# Designing a minibinder for the globin of Photobacterium galatheae

Target globin sequence: MIFGIFAVVIPREQDISGIVSLDSQDYSSGENRMRAVGGEVGIGLLADAFCNALDAFSEAKIIRQKYPEDLSEFRSSLISFLTIWMTGETPLYSKSNGRRYLSASPKRLRLNGAENQAWLNCMQYALDAQPYDEVFKRYVMVQLTLAAEMMRHPSN

Starting binder sequence: SSIEEIEKKEEELVEEFMKENDVTPEETKMIRRMQRKLNEFRRENGEISEEAVLVLLRLVLYLYRIFF

Backbone model:
Amino acid sequence: MIFGIFAVVIPREQDISGIVSLDSQDYSSGENRMRAVGGEVGIGLLADAFCNALDAFSEAKIIRQKYPEDLSEFRSSLISFLTIWMTGETPLYSKSNGRRYLSASPKRLRLNGAENQAWLNCMQYALDAQPYDEVFKRYVMVQLTLAAEMMRHPSN
Amino acid sequence: SSIEEIEKKEEELVEEFMKENDVTPEETKMIRRMQRKLNEFRRENGEISEEAVLVLLRLVLYLYRIFF
């Protein structure tokens, strides 16, 4: 019964263990993540596909309406996020006073379970539009699902 | 004991991460929830590498900062 209500795959420790244990494609390494995502060009293509999904999917409308009609600043924020994640490097902009991507984003997305799932579904679509190995795509989705669960806990 | 040593090393890792990224009190609460989930994972599945912990910390922090 509980599994039938969750369309969202909630990460289990087994899923996390598989990601941590992978030998030849250890995604704890930023070099491996950047190679797997296709570098800066690949990150751009992934961000484009995500933005296309936001515009195209009826189930995404509940989160799309929270962003401006022009997604260019959202796209820049997504690229910045993906770059920080894939490289593992602290961005120089985090030490500056004028962080443009923070000013362009909605001031804190407060997503419920359905909205969180819509966001994750857009990412799944974006990954599936790329020539990525299934192992890498699963790594990305498990990590994002876990991260979203960790942020959702503040009394909601 | 080795459990106490693991927890001490992780706490040092997390504190260094929070200093390097100018983590706020609100963000600290989120990171402490993550630590509790990681401890549960360790009890059931064994060690998580320091590199994997840092990747998760960075992912959670910057996903929060940019989108949440």

Every structure and every effect on binding described here comes from computation, with no experiment behind it.

## Helix 3 and the neighboring helix 2

With the starting design as the reference, what happens on mutating binder leucine 59 to phenylalanine, where helix 3 meets target Phe81, Trp85, Gln143 and Ala147?

Result: A predicted loss, so the mutation is dropped. The ring keeps those partners and reaches target Phe6, but the binder moves and its Arg58 loses contacts. The pocket probably fits leucine's shape better.

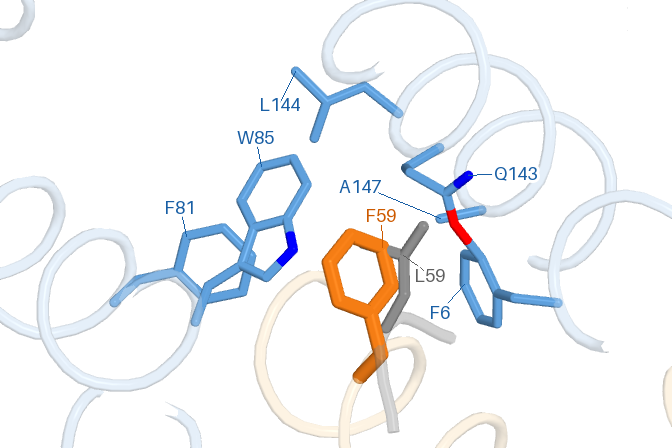
Leucine 59 to phenylalanine near target Phe81 and Trp85, with the old side chain gray, the new one orange and target residues blue. Dashes in these pictures mark polar contacts in a single prediction; the text follows the consensus of the predictions, so the two can differ.

Binder Val55, on helix 3, rests against target Ser28 and Arg33. How does valine 55 to proline fare?

Result: It is computed to be unfavorable. Proline holds no lasting contact, and the binder repositions. Lacking a backbone NH, proline may distort the helix.

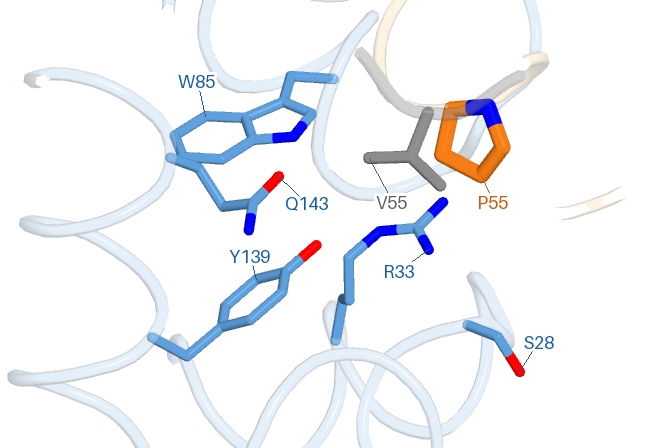
Valine 55 to proline, with target Ser28 and Arg33.

What about phenylalanine 41 to threonine with leucine 59 to glutamine? Binder Phe41, on helix 2, touches target Ile16 and Ser17, while Leu59 lies against target Phe81 and Trp85.

Result: A large predicted loss, with no reliable binding arrangement. A polar amide among aromatic rings is a plausible cause, though either mutation could contribute.

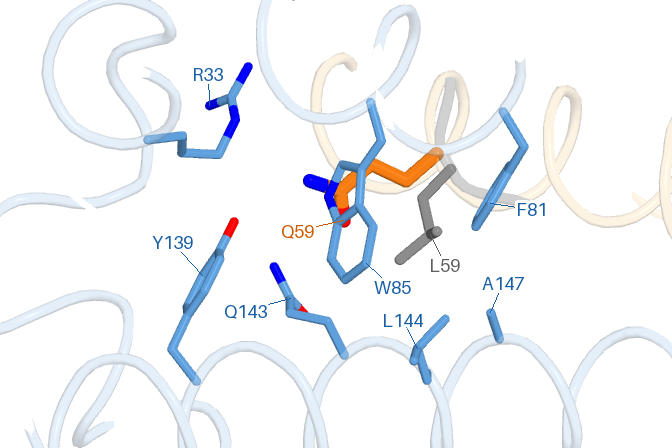
Leucine 59 to glutamine, overlaid on the reference pose beside target Phe81 and Trp85.

On helix 2, binder Arg33 hydrogen-bonds to the backbone of target Met150 and touches His153. What does arginine 33 to glutamate do?

Result: Predicted binding is essentially unchanged, and the reference stays. Glutamate only grazes Met150, but binder Lys37 gains a hydrogen bond to the backbone of target Glu149, which may compensate.

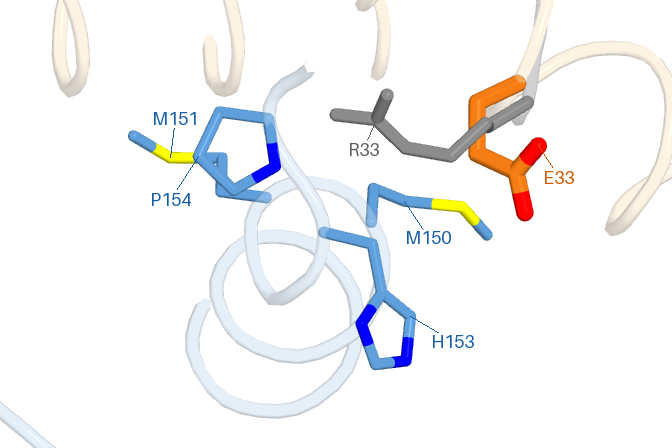
Arginine 33 to glutamate, with target Met150 and His153.

What if leucine 59 to phenylalanine, beside target Trp85, is paired with isoleucine 66 to valine, where helix 3 touches target Ser77 and Phe81?

Result: The pair is computed to be strongly unfavorable, and the binder cannot be placed with confidence. Phe59 alone costs less, suggesting that shortening residue 66 weakens an already strained fit.

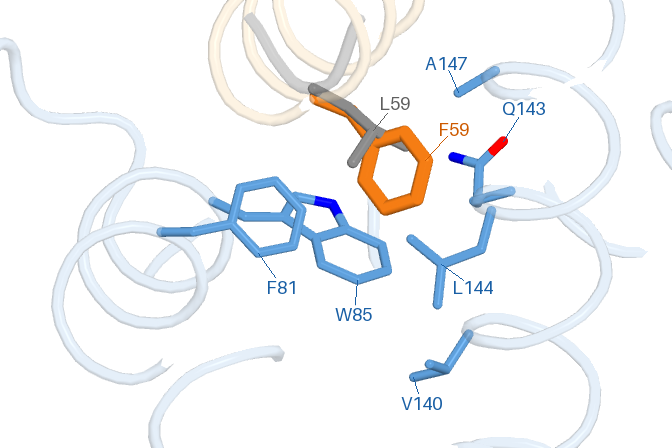
Leucine 59 to phenylalanine, superimposed on the reference pose near target Phe81 and Trp85.

## Toward the C-terminus

How does the binder respond to arginine 33 to lysine with phenylalanine 67 to tyrosine? Its Arg33 bonds to target Met150. Its Phe67, ending helix 3, touches target Phe74, Leu78 and Phe81 and forms a backbone hydrogen bond with Leu109.

Result: A predicted loss. Lys33 brushes target Met150 and Arg152. The new tyrosine lies against target Leu111, Trp119 and Met151, hydrogen-bonding to Asn116 and the target's own Tyr67 as the binder shifts. Its hydroxyl may draw the ring from its hydrophobic site, though this candidate does not isolate that effect.

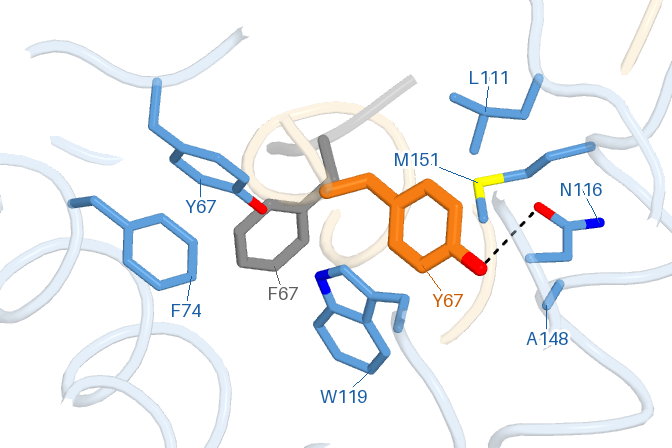
Phenylalanine 67 to tyrosine, with target Tyr67, Asn116 and Trp119.

Binder Tyr62 touches target Ile84 and Pro91, and binder Leu63 meets target Phe81, Trp119 and Met151. What follows from tyrosine 62 to tryptophan plus leucine 63 to aspartate?

Result: The predicted loss is large, and no dependable complex emerges. Burying aspartate's charge among nonpolar groups is the likelier problem, but tryptophan may share the blame.

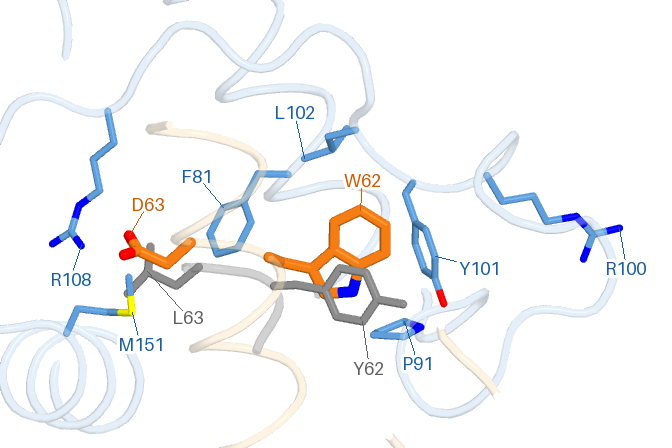
Tyrosine 62 to tryptophan and leucine 63 to aspartate, with target Phe81, Pro91 and Met151.

What about leucine 63 to phenylalanine in that same site, with tyrosine 64 to tryptophan, where the binder touches target Arg108 and Met151?

Result: The candidate is computed to be about neutral and is not kept. Phe63 retains leucine's partners, while Trp64 keeps only Met151. The binder adjusts and helix 2 loses contacts. Position 63 seems to tolerate a larger hydrophobic group, at least in this pairing.

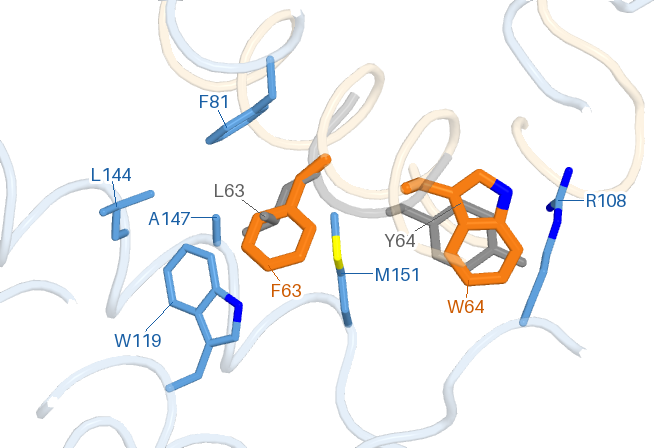
Leucine 63 to phenylalanine and tyrosine 64 to tryptophan, with target Phe81, Arg108 and Met151.

Binder Val60, midway along helix 3, faces target Ala147. What is the effect of valine 60 to tyrosine?

Result: It is computed to be strongly unfavorable, leaving the binder's placement uncertain. The helices probably lie too close here to admit a ring.

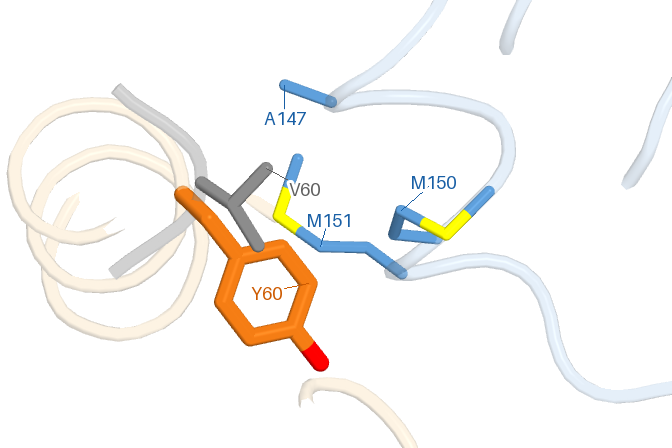
Valine 60 to tyrosine, with target Ala147, Met150 and Met151.

## The helix 2 flank and the tail

How does phenylalanine 41 to tyrosine fare on its own, where the binder touches target Ile16 and Ser17?

Result: A predicted gain, and this candidate becomes the reference. The ring now meets target Leu22. A hydroxyl may suit this probably exposed edge, although the contacts offer no clear explanation.

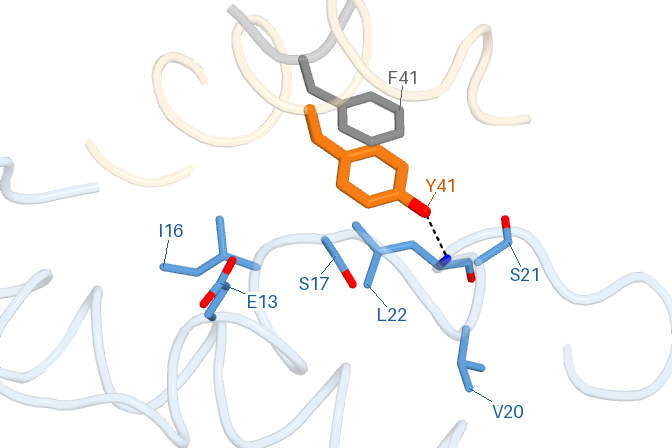
Phenylalanine 41 to tyrosine, with target Ile16, Ser17 and Leu22.

Binder Phe67 now touches target Phe74, Ser77, Leu78 and Phe81, and its backbone bonds to Leu109. What does phenylalanine 67 to isoleucine do?

Result: The predicted gain is large, and Ile67 joins Tyr41 in the new reference. Isoleucine keeps the side-chain partners and adds target Trp119. The Leu109 bond passes to binder Phe68, and binder Tyr64 gains a backbone hydrogen bond with target Arg108. A compact, branched side chain apparently seats the tail better.

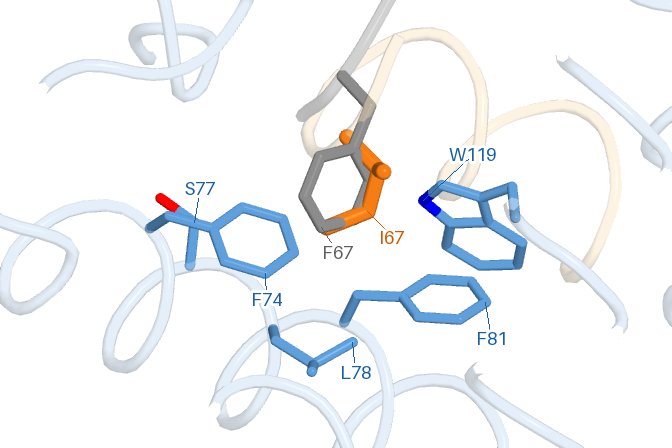
Phenylalanine 67 to isoleucine, among target Phe74, Leu78, Phe81 and Trp119.

Binder Glu44, on helix 2, has no consistent target partner. What comes of glutamate 44 to arginine?

Result: It is computed to be unfavorable. Arginine finds no partner either, and contacts with target Leu146 and Ser77 disappear elsewhere. Nothing local explains the loss.

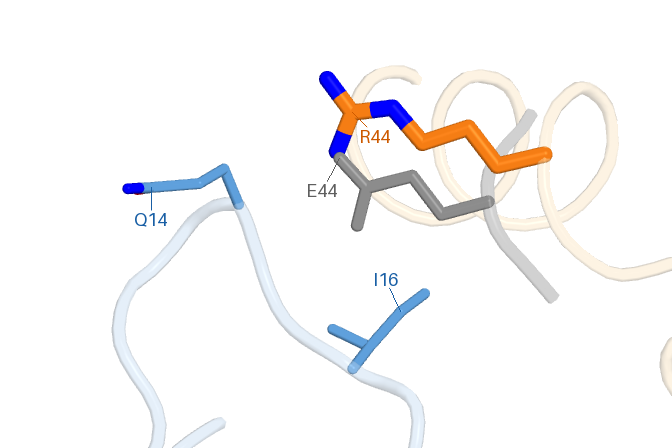
Glutamate 44 to arginine, with target Gln14 and Ile16.

And isoleucine 66 to tyrosine, where the binder lies against target Ser77 and Phe81?

Result: A large predicted loss. Tyrosine adds target Ser80 and Ile84, and binder Lys37 forms a salt bridge with target Glu149. However, binder Met30 and Arg33 lose their packing against target Met150, and binder Arg58 leaves Ile84. The ring may gain its contacts at the expense of the wider fit.

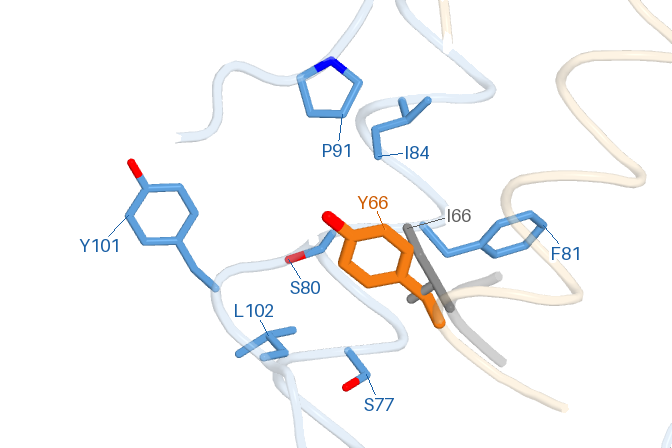
Isoleucine 66 to tyrosine, with target Ser77, Ser80, Phe81 and Ile84.

What happens with arginine 65 to glutamine and phenylalanine 68 to histidine? Binder Arg65 touches target Tyr101, while the terminal Phe68 meets target Leu111, Trp119 and Met151 and bonds to the Leu109 backbone.

Result: Together they are computed to be strongly unfavorable. Gln65 moves to target Arg99 and Leu102, His68 retains only Met151, and binder Tyr64 releases target Arg108 as the binder shifts. Polar histidine probably anchors the tail poorly, though the mutations are not separated.

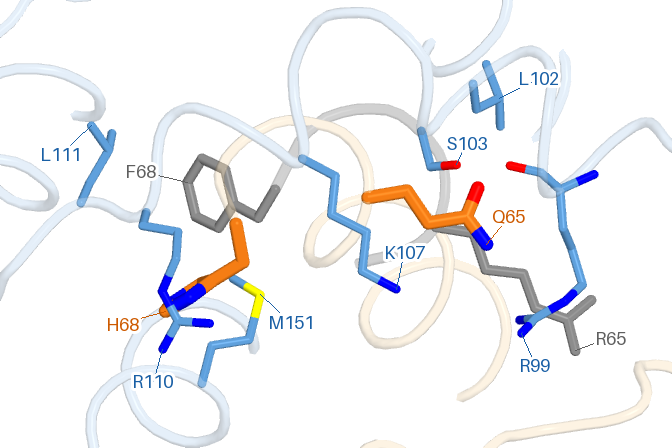
Arginine 65 to glutamine and phenylalanine 68 to histidine, with target Arg99, Leu102, Leu111 and Met151.

## Mid-helix 3 and the turn before it

In the reference, binder Val60 contacts target Ala147 and Met150. How does valine 60 to glycine fare?

Result: The predicted loss is large. Glycine only skims target Ala147 and Met151, and binder Leu56 loses target Leu146. Glycine probably leaves a gap and loosens the helix. Taken with the tyrosine candidate, this suggests a narrow size preference.

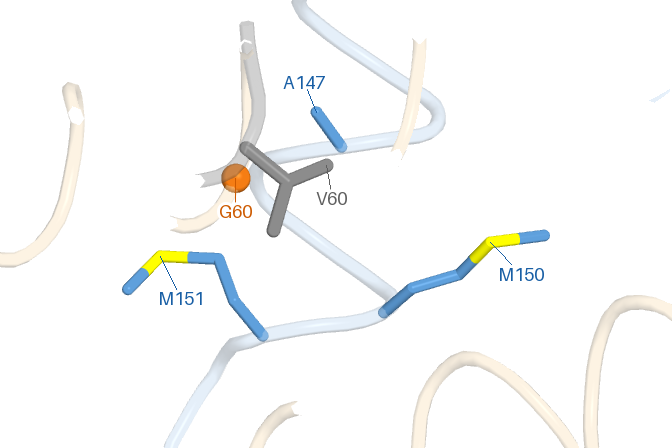
Valine 60 to glycine, with target Ala147, Met150 and Met151.

Binder Glu40, on helix 2, makes no stable target contact, and binder Tyr62 touches target Ile84. What about glutamate 40 to aspartate with tyrosine 62 to leucine?

Result: A predicted loss. Asp40 remains unengaged, while Leu62 reaches target Phe81 and Trp85 as well as Ile84. The binder resettles, trading contacts around target Met150. Leucine may alter its seating, or aspartate may weaken helix 2.

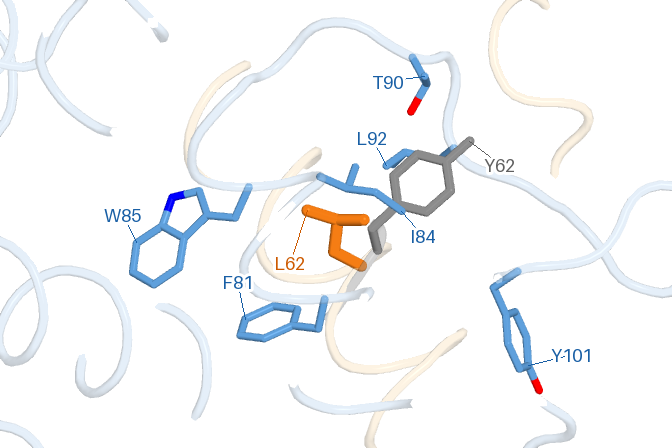
Tyrosine 62 to leucine, with target Phe81, Ile84 and Trp85.

What is the effect of tyrosine 41 to valine with alanine 52 to phenylalanine? Binder Tyr41 currently lacks a regular partner, and Ala52, early in helix 3, touches target Asp23.

Result: The pair is computed to be unfavorable. Val41 meets target Ile16 and Phe52 spreads over Ile19, Val20 and Asp23, while binder Ile67 loses target Ser77. The added contacts do not account for the loss, and valine's modest helix propensity may matter.

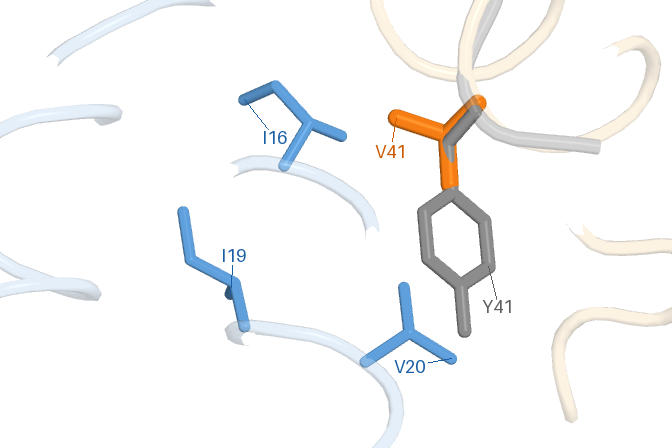
Tyrosine 41 to valine, with target Ile16, Ile19 and Val20.

Binder Glu47, in the loop before helix 3, grazes target Asp23, which binder Ala52 also touches. What follows from glutamate 47 to glycine plus alanine 52 to glutamine?

Result: A predicted gain makes this the reference, carrying both mutations forward. Gly47 has no lasting partner, and Gln52 lightly touches target Ser28. As the binder shifts, its Glu27 forms a salt bridge with target Arg108, and its Met34 and Leu38 gain target Met151 and Met150, respectively, while some other packing is lost. Removing a negative charge near Asp23 may help, but neither mutation can be credited alone.

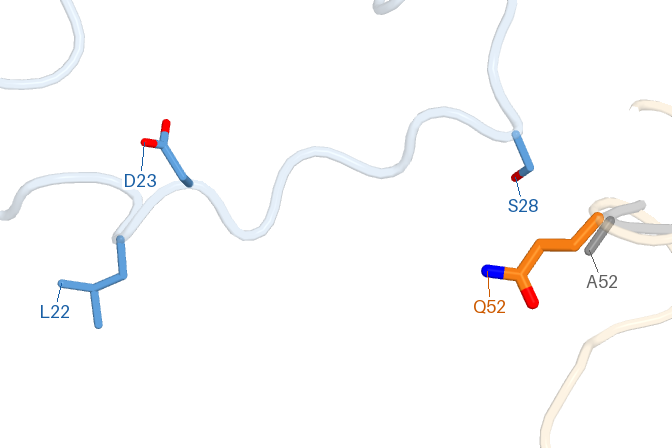
Alanine 52 to glutamine, with target Leu22, Asp23 and Ser28.

How do arginine 58 to tyrosine and leucine 59 to isoleucine fare together? Binder Arg58 hydrogen-bonds to target Thr90 and the Gly88 backbone, while Leu59 meets target Phe81, Trp85, Gln143 and Ala147.

Result: They are computed to be strongly unfavorable. The binder moves, and Tyr58 lies against target Phe81, Ile84, Trp85 and Pro91 without arginine's hydrogen bonds. Ile59 loses Ala147. Both the missing bonds and the altered branching could contribute.

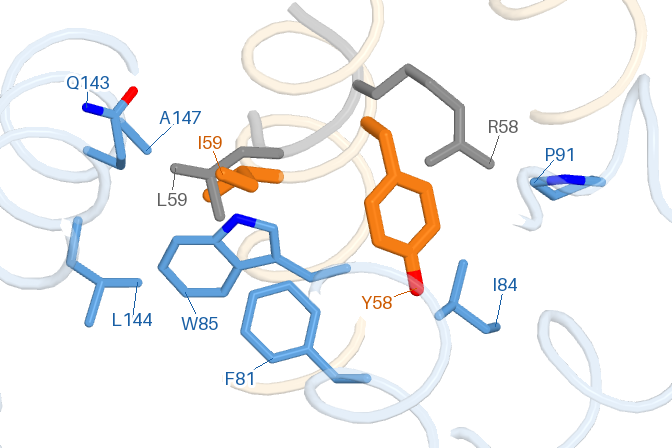
Arginine 58 to tyrosine and leucine 59 to isoleucine, with target Phe81, Trp85, Pro91 and Ala147.

## The whole interface

The best design overall carries Tyr41, Gly47, Gln52 and Ile67. It shows a large predicted gain over the start, and its interface is modelled with confidence.

Final binder sequence: SSIEEIEKKEEELVEEFMKENDVTPEETKMIRRMQRKLNEYRRENGGISEEQVLVLLRLVLYLYRIIF

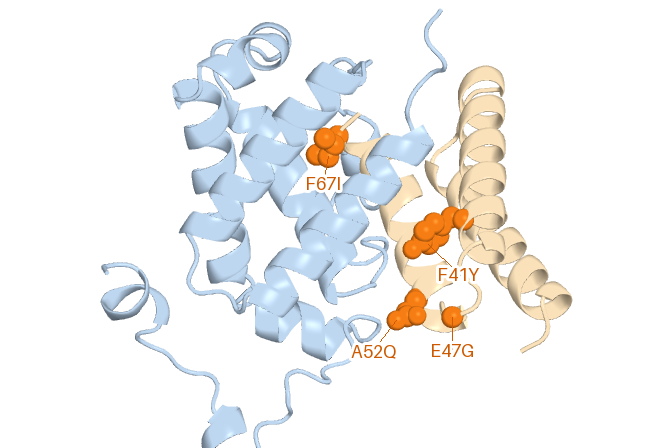
The final complex, with the target pale blue, the binder pale orange and side chains that differ from the start as orange spheres.

The predictions favor a closely fitted hydrophobic face on binder helix 3. That means leucine at 59 against target Phe81 and Trp85, valine at 60 opposite Ala147, and leucine or possibly phenylalanine at 63. Isoleucine is preferred at 66 and at 67, where it sits among target Phe74, Leu78, Phe81 and Trp119. Binder Phe68 completes this face against target Leu111, Trp119 and Met151.

Around that core, the favored design keeps binder Arg58 bonded to target Gly88 and Thr90, and backbone bonds from binder positions 64 and 68 to target Arg108 and Leu109. Helix 2 covers target Met150 and Met151, with tyrosine preferred at 41, now beside target Leu146 and Met150. Binder position 33 appears more forgiving, and Gly47 and Gln52 are supported only as a pair.

The predictions argue against proline at binder position 55, glycine at 60, and aromatic rings at 59, 60 or 66. Polar replacements at 59, 63 and 68 also look unfavorable, though each appears only alongside another mutation. On this target, added contacts are no assurance of stronger predicted binding.